# Fitting a minibinder to a HEAT repeat protein

How can one small protein satisfy a surface that is both greasy and charged? The target, a HEAT repeat domain-containing protein from Nostocales (possibly just one domain of it), offers a mostly helical site where arginines and lysines lie among aromatic rings and leucines. A partner must cover the nonpolar parts without stranding the charges beside them.

Target sequence: MDWEKLYQDWLLCCNAKNHNQRLKIERQAGTLLENRKLKDVSWLVQVLEQQTVEFRMKRLFIINSLRKNNQIPKSLFLPLIRAAIYESNPSLNRYFIEPCIRCCGSYQVNSELINRYMENGNNNEKAGLAKVLYWSLRRDNSENIEDLIDKVNCWYLTEFVNNQNINFRRCIIPNLQLESWIYPQELHSLIPKAIDIAISHPDEYIRHRVKIQLGYSSSYMPLPY

Starting binder, 63 residues: MSDDYYPYFDKETNELFIWHGGKLVARIPIESPDQLFEIIFELERPDDDEFVRRLYERFGARF

Modelled complex:
Amino acid sequence: MDWEKLYQDWLLCCNAKNHNQRLKIERQAGTLLENRKLKDVSWLVQVLEQQTVEFRMKRLFIINSLRKNNQIPKSLFLPLIRAAIYESNPSLNRYFIEPCIRCCGSYQVNSELINRYMENGNNNEKAGLAKVLYWSLRRDNSENIEDLIDKVNCWYLTEFVNNQNINFRRCIIPNLQLESWIYPQELHSLIPKAIDIAISHPDEYIRHRVKIQLGYSSSYMPLPY
Amino acid sequence: MSDDYYPYFDKETNELFIWHGGKLVARIPIESPDQLFEIIFELERPDDDEFVRRLYERFGARF
Repeated sequence: MDWEKLYQDWLLCCNAKNHNQRLKIERQAGTLLENRKLKDVSWLVQVLEQQTVEFRMKRLFIINSLRKNNQIPKSLFLPLIRAAIYESNPSLNRYFIEPCIRCCGSYQVNSELINRYMENGNNNEKAGLAKVLYWSLRRDNSENIEDLIDKVNCWYLTEFVNNQNINFRRCIIPNLQLESWIYPQELHSLIPKAIDIAISHPDEYIRHRVKIQLGYSSSYMPLPY
Repeated sequence: MSDDYYPYFDKETNELFIWHGGKLVARIPIESPDQLFEIIFELERPDDDEFVRRLYERFGARF
């Protein structure tokens, strides 16, 4: 039994809309990895390291198979982090990073993300970081991550104001805190600037999301004006 | 997924918002990861004009 065979069987179930058998294959694959019954992970590494369209379904197979795993081989840690960063669908980034968090803890995973991409990432990688941190940067009773949260909040506000890349701004704004008490005084003037940028932004998603961040009811219809 | 569909999951409301061509076309309450992935698999199907209809009929989408 190998990863390519499991994937091909899974893909047949997807195409046939056999949801029950698909889920069984996913659970089998995840269990075999966690119990170390499938030791050669080179297929997984190769798929996770490549962002080609041809590997999109293979990446979906991997994240569905790992969804319930609490342990992952160390060799998958960085490939999963990179796959999370480059995943274009913001609803899927979490499923690459959450196995890492369950295995290694929130502080270590978020520190690795921040150290690799916050200052040294290009705009695409910084957008990926914002998408991943939406899911990964959360308080855990077993770990104090407040220094990371504070650093990231300041980065979001500063980058939203200063970096005009539309994709990056889209990825920041769901995380963007607009209350002054969160920030040191030297950043307080950036808050009204960020609001002005977002309210008048040509991008409809950014205009929609800033209303939510300002506390507008989510029951307000977000239809284009 | 078509390059026109933009799925956005809001963790505060547990809803998947589907944007298409700059318009919100669906809001889908998400109760489990299994449900989310079924919707994502529908997004990955090519050449399906019935996608939005299925969101409303099978996945509990609302406007």

Every structure and effect described here comes from computational prediction, with nothing measured. Each trial edits the binder and is compared with the running best, initially the starting design.

## Trial 1

Is p.Asp34Trp predicted to confer improved recognition of the target?

Result: No, predicted recognition worsens. Asp34, in the binder's first helix, forms a salt bridge with target Arg67. Tryptophan replaces that charge with a bulky ring, and the variant cannot be placed reliably on the target. Either lost charge or added bulk could be responsible. The edit is dropped.

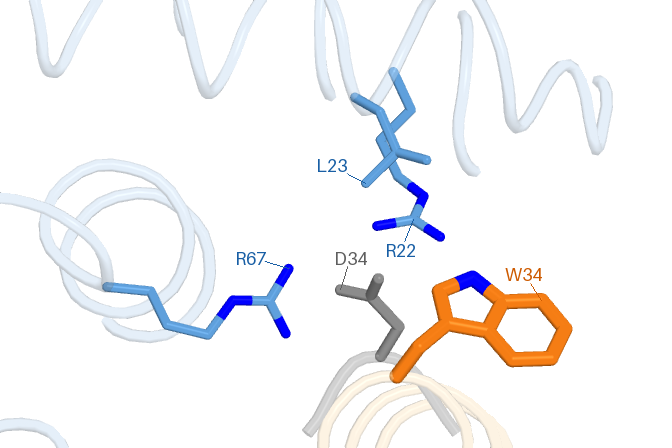
The p.Asp34Trp edit near target Arg22, Leu23 and Arg67, with the old side chain gray, the new one orange and target residues blue. Each close-up shows one of several predicted models, with close polar atoms joined by dashes; the discussion ignores those that don't recur across predictions.

## Trial 2

Is p.Leu36Val with p.Arg45Trp expected to be affinity-enhancing or affinity-reducing?

Result: Expected to be reducing. Leu36, in the first helix, rests against target Tyr95, and valine has less reach. Binder loop residue Arg45 sits near target Lys17, so tryptophan removes a possible repulsion but adds bulk. No dependable arrangement emerges to show which edit hurts, and neither is kept.

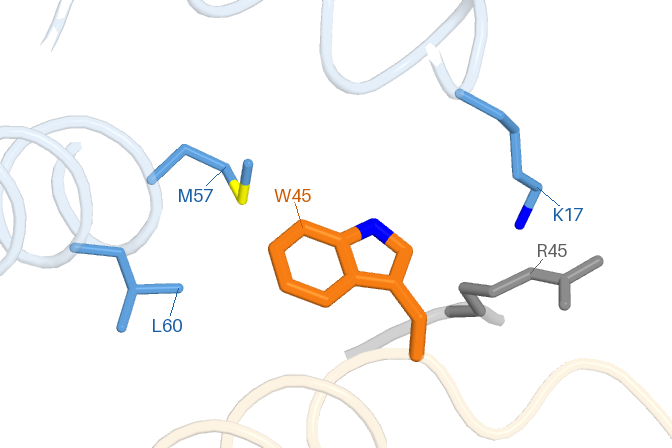
The p.Arg45Trp edit with target Lys17, Met57 and Leu60.

## Trial 3

Would p.Glu44Trp be a predicted step forward or backward for this binder?

Result: Backward; modelled binding worsens. Glu44, late in the first helix, lies along target Arg56 and pairs with its charge. Tryptophan cannot form that salt bridge, which may explain why the variant's placement becomes uncertain. Glu44 stays.

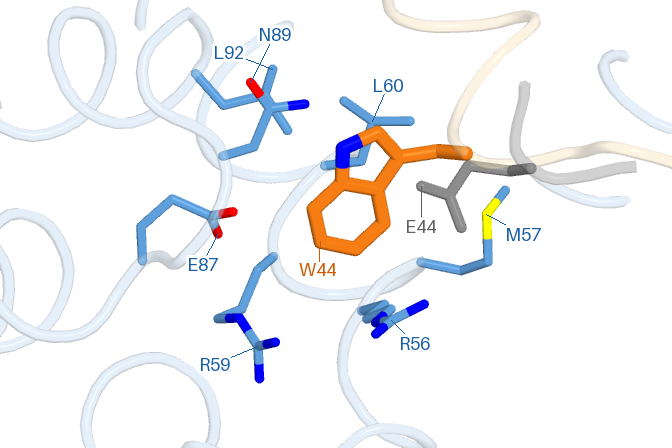
The p.Glu44Trp edit among target residues including Arg56, Met57 and Leu60.

## Trial 4

Does p.Leu24Asn with p.Phe37Leu strengthen or weaken the predicted complex?

Result: It does neither appreciably. Leu24, in the third strand, only grazes target Leu223, and asparagine makes no lasting contact. In the first helix, Leu37 keeps phenylalanine's contacts with target Asn64, Arg67 and Tyr95 but loses Ile63 and Leu92. New hydrogen bonds, including two from the binder backbone to target Tyr95, may offset the smaller nonpolar surface. The running best is unchanged.

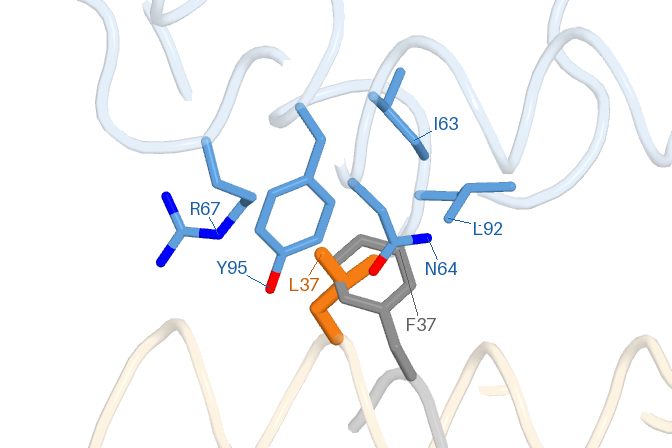
The p.Phe37Leu edit with target Ile63, Asn64, Arg67, Leu92 and Tyr95.

## Trial 5

Does the p.Asp34Ser variant weaken or strengthen the binder's predicted association with the target?

Result: It weakens it in the prediction, and is dropped. Serine is small and polar, yet like tryptophan it leaves the binder without a trustworthy position. Since a small and a large replacement both fare worse, the likely common cause is losing the salt bridge to target Arg67.

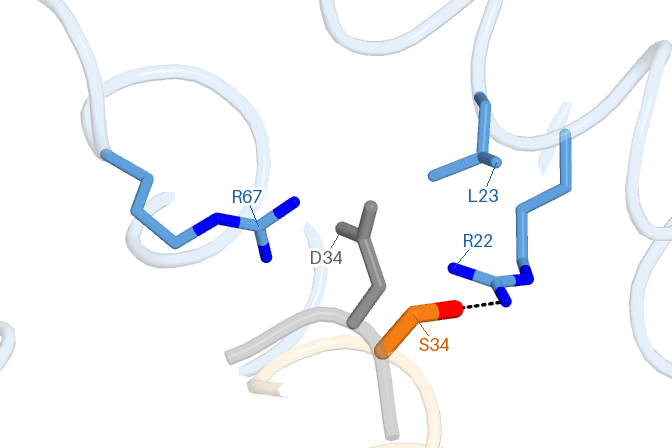
The p.Asp34Ser edit with target Arg22, Leu23 and Arg67.

## Trial 6

What's the predicted effect of p.Phe41His with p.Glu44Lys on binding?

Result: Negative. Phe41, in the first helix, nestles against target Trp10, Arg22 and Leu60, and histidine is smaller and more polar. Lys44 brings a positive charge to the position that paired with target Arg56. Either could explain why no reliable complex is found, and both are discarded.

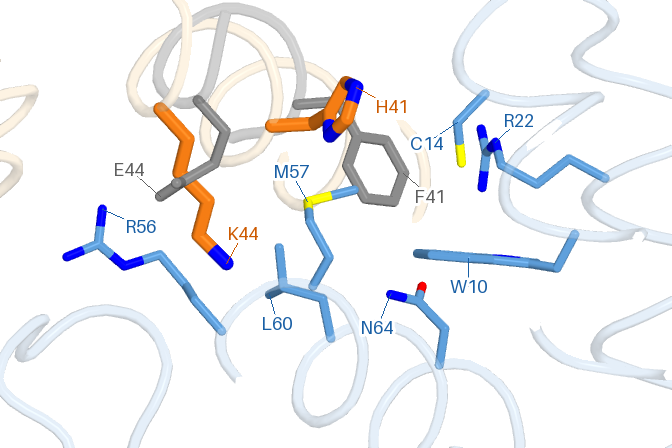
The p.Phe41His and p.Glu44Lys variant laid onto the earlier design's pose, with target residues including Trp10, Arg22, Arg56 and Leu60.

## Trial 7

Is p.Tyr6Phe with p.Glu44Lys predicted to confer improved recognition?

Result: No, predicted recognition worsens. Tyr6, in the first strand, touches target Pro90 and Tyr205, and phenylalanine removes only its hydroxyl. Reversing the charge opposite target Arg56 is the more drastic change and the likelier culprit, though it is not isolated. The binding geometry is uncertain, and neither edit is kept.

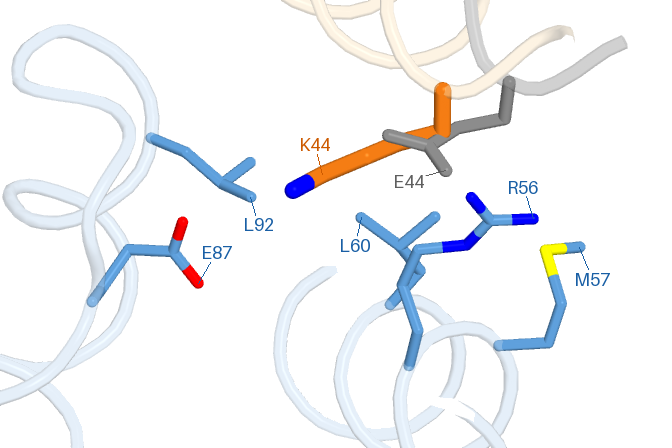
The p.Glu44Lys edit among target residues including Arg56, Met57 and Leu60.

## Trial 8

Is p.Tyr8Ile with p.Glu44Asp expected to be affinity-enhancing or affinity-reducing?

Result: Expected to be reducing. Tyr8, in the first strand, lies against target Pro174, Tyr205 and Arg209, and hydrogen-bonds to that arginine. Isoleucine has neither ring nor hydroxyl. Asp44 keeps its charge but has less reach toward target Arg56. With no secure model of the complex, the blame cannot be divided, and both are dropped.

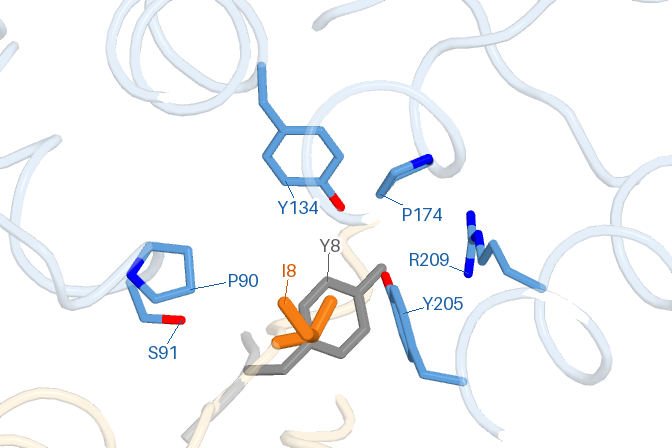
The p.Tyr8Ile edit among target residues including Pro174, Tyr205 and Arg209.

## Trial 9

Would p.Leu16Met with p.Glu44Arg be a predicted step forward or backward?

Result: Backward; modelled binding worsens. Leu16, in the second strand, just brushes target Ser91, and methionine is a mild substitute. Arg44 would set a like charge against target Arg56, plausibly the greater disturbance. The variant finds no convincing placement, so the starting design remains the running best.

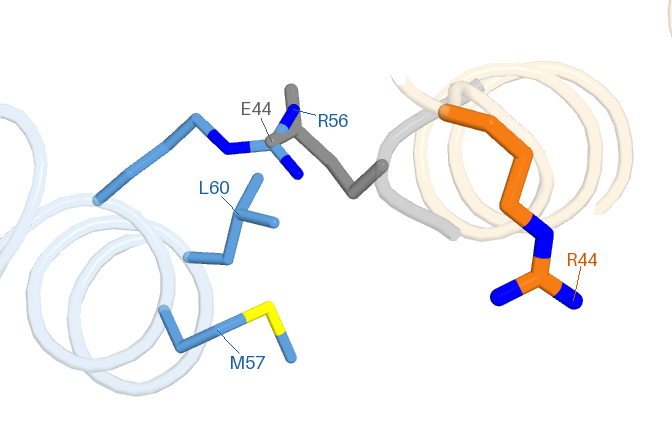
The p.Glu44Arg edit with target Arg56, Met57 and Leu60.

## Trial 10

Does p.Tyr6Trp with p.Leu36Phe strengthen or weaken the predicted complex?

Result: It strengthens it greatly in the prediction. Trp6 retains target Pro90 and Tyr205 and also reaches Arg170 and Cys171. Phe36 keeps target Tyr95 and adds Ser91 and Leu92. The larger rings appear to fill available space, outweighing a lost hydrogen bond from the backbone of binder Phe9 to target Ser91. Neither edit can be credited alone, and both enter the running best.

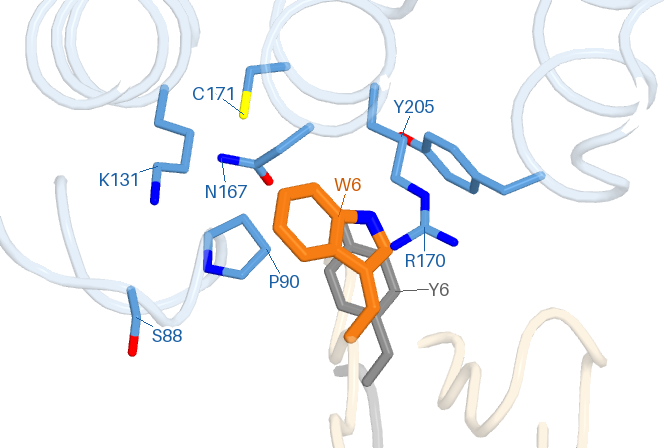
The p.Tyr6Trp edit among target residues including Pro90, Arg170, Cys171 and Tyr205.

## Trial 11

Does the variant with p.Tyr8Gln and p.Lys11Leu weaken or strengthen the predicted association?

Result: It weakens it greatly in the prediction. In the running best, Tyr8 contacts target Tyr134, Pro174, Tyr205 and Arg209, whereas Gln8 keeps only Tyr205. In the neighbouring binder loop, Leu11 gains contact with target Arg138 and Pro224 but loses lysine's hydrogen bond to the backbone of target Tyr134. The new contacts apparently do not repay the losses, and both edits are dropped.

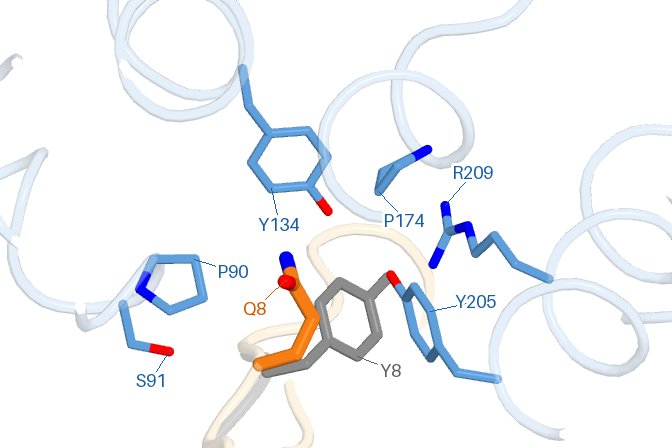
The p.Tyr8Gln edit among target residues including Tyr134, Pro174, Tyr205 and Arg209.

## Trial 12

What's the predicted effect of p.Lys11Leu with p.Arg27Glu on binding?

Result: Negative. Leu11 again cannot donate a side-chain hydrogen bond to target Tyr134, and here trades target Trp135 for Arg138. Arg27, in the third strand, skims target Ser219 and Met221, while glutamate makes no persistent contact. Losing Lys11 seems the likelier cause, although contacts also shift elsewhere. Neither edit is kept.

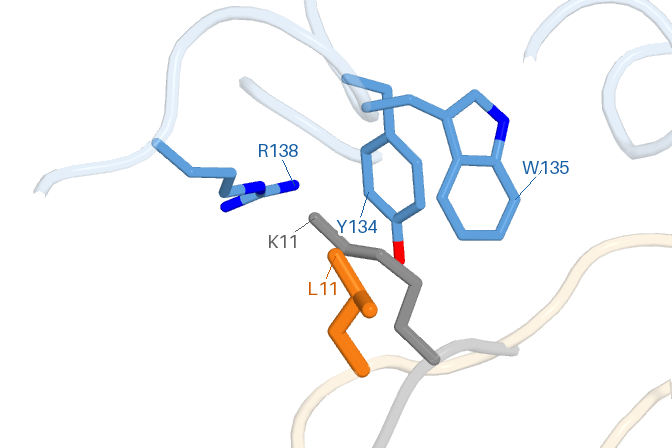
The p.Lys11Leu edit with target Tyr134, Trp135 and Arg138.

## Trial 13

Is p.Tyr8Leu with p.Leu24Val predicted to confer improved recognition?

Result: No, predicted recognition worsens sharply. Leu8 touches target Pro90 and Tyr205 but gives up Tyr134, Pro174 and Arg209, hydrogen bond included. Val24 loses only a faint contact with target Glu204. This suggests that a merely greasy side chain cannot replace Tyr8, though Val24 may contribute. Both are discarded.

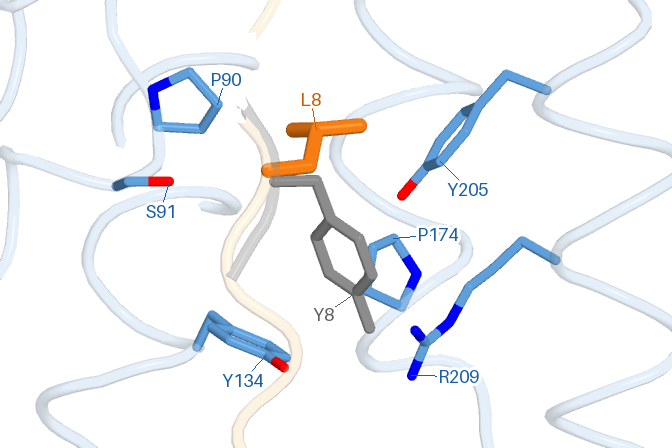
The p.Tyr8Leu edit among target residues including Pro90, Tyr134, Tyr205 and Arg209.

## Trial 14

Is p.Tyr8Gln alone expected to be affinity-enhancing or affinity-reducing?

Result: Expected to be reducing, so Tyr8 stays. Like leucine, glutamine contacts only target Pro90 and Tyr205, and binder Trp6 loses target Cys171. Polarity without the ring seems insufficient too. The decline is smaller than in trial 11, suggesting that p.Lys11Leu adds a cost of its own there.

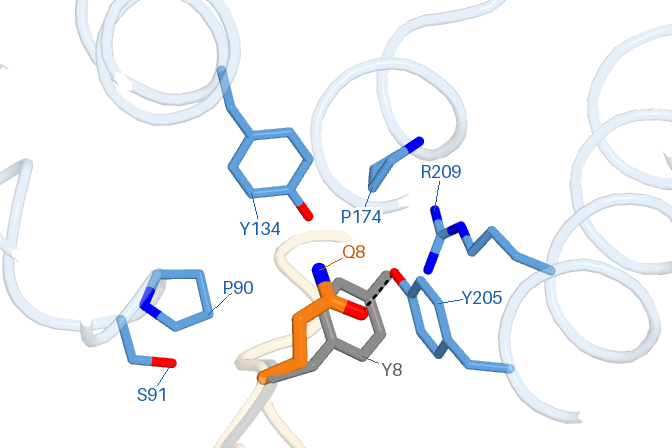
The p.Tyr8Gln edit among target residues including Pro90, Pro174, Tyr205 and Arg209.

## Trial 15

Would p.Phe36Arg with p.Phe63Trp be a predicted step forward or backward?

Result: A long step backward; modelled binding is far worse. Arg36 abandons phenylalanine's contacts with target Ser91, Leu92 and Tyr95 and approaches the like charge of target Arg94. The binder shifts, and its Phe37 loses target Ile63 and Leu92. At the binder's tail, Phe63 has no regular contact and Trp63 only grazes target Tyr225, so position 36 is the likelier cause. Neither edit is kept.

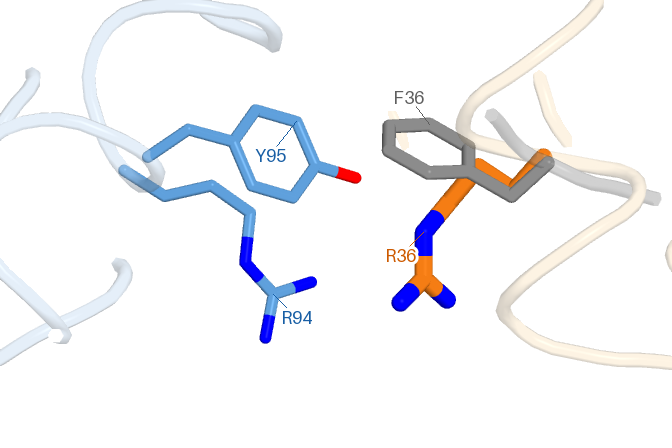
The p.Phe36Arg edit with target Arg94 and Tyr95, the old binder laid onto the new pose.

## Trial 16

Does p.Ile40Met with p.Glu44Arg strengthen or weaken the predicted complex?

Result: It weakens it in the prediction. In the first helix, Met40 keeps isoleucine's contact with target Leu92, loses Leu60 and gains a backbone hydrogen bond to Arg56. Arg44 still touches target Met57 but forfeits the salt bridge to Arg56. That loss fits the earlier results at position 44, though Met40 may share the blame. Both are dropped.

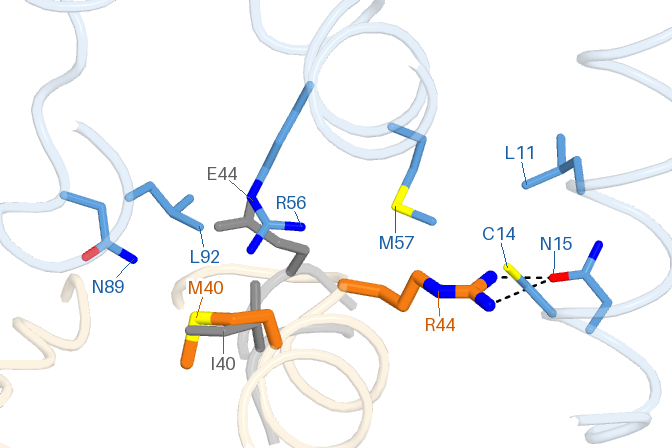
The p.Ile40Met and p.Glu44Arg edits among target residues including Arg56, Met57 and Leu92.

## Trial 17

Does the p.Phe17Glu variant weaken or strengthen the predicted association?

Result: It strengthens it in the prediction. Phe17, in the second strand, makes only glancing contact with target His208, whereas Glu17 forms a salt bridge with target Arg209. Binder Asp10 loses its own bridge to that arginine, and binder Pro7 loses a backbone hydrogen bond to target Ser91. Glu17 may be the better-placed partner, but the contacts alone do not establish why. The edit joins the running best.

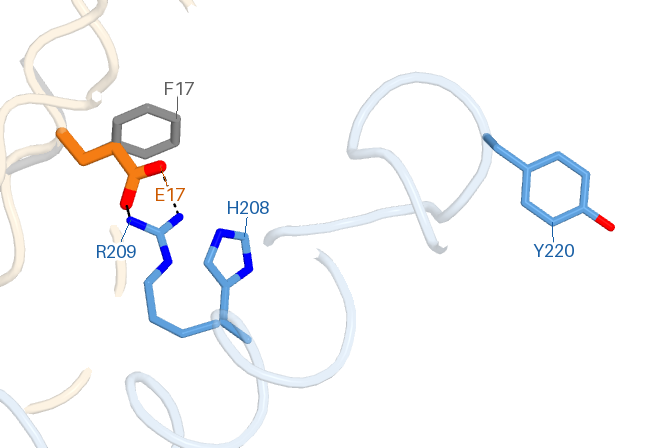
The p.Phe17Glu edit with target His208, Arg209 and Tyr220.

## The overall best design

The best design carries p.Tyr6Trp, p.Phe17Glu and p.Leu36Phe. It is predicted to bind far better than the start, with a confidently modelled interface.

Final sequence: MSDDYWPYFDKETNELEIWHGGKLVARIPIESPDQFFEIIFELERPDDDEFVRRLYERFGARF

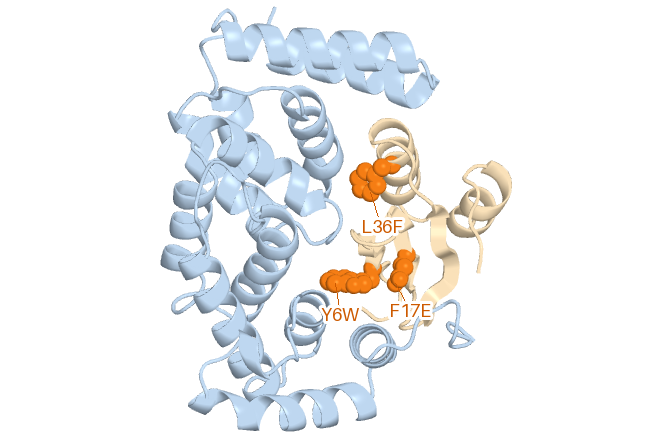
The whole final complex, with the target pale blue, the binder pale orange and side chains that differ from the start as orange spheres.

## What does this target want from a binder?

The predictions favor aromatic rings in two regions. On the binder's first strand, Trp6 covers target Pro90, Cys171 and Tyr205, while Tyr8 spans target Tyr134, Pro174, Tyr205 and Arg209. On the first helix, Phe36 meets target Leu92 and Tyr95. Binder Phe37, Ile40 and Phe41 extend that nonpolar face toward target Leu60 and Trp10, although leucine appears tolerable at 37. Trp6 and Phe36 are supported only as a pair.

The predictions also favor acidic partners for the target's arginines: Asp34 for Arg67, Glu44 for Arg56 and Glu17 for Arg209. Binder Lys11 appears worth keeping for its hydrogen bond to the backbone of target Tyr134.

They disfavor removing the charge at binder position 34 or 44 and replacing the ring at 8. Positive side chains at 36 or 44, close to the target's arginines, also look best avoided, though those are tested only alongside other edits.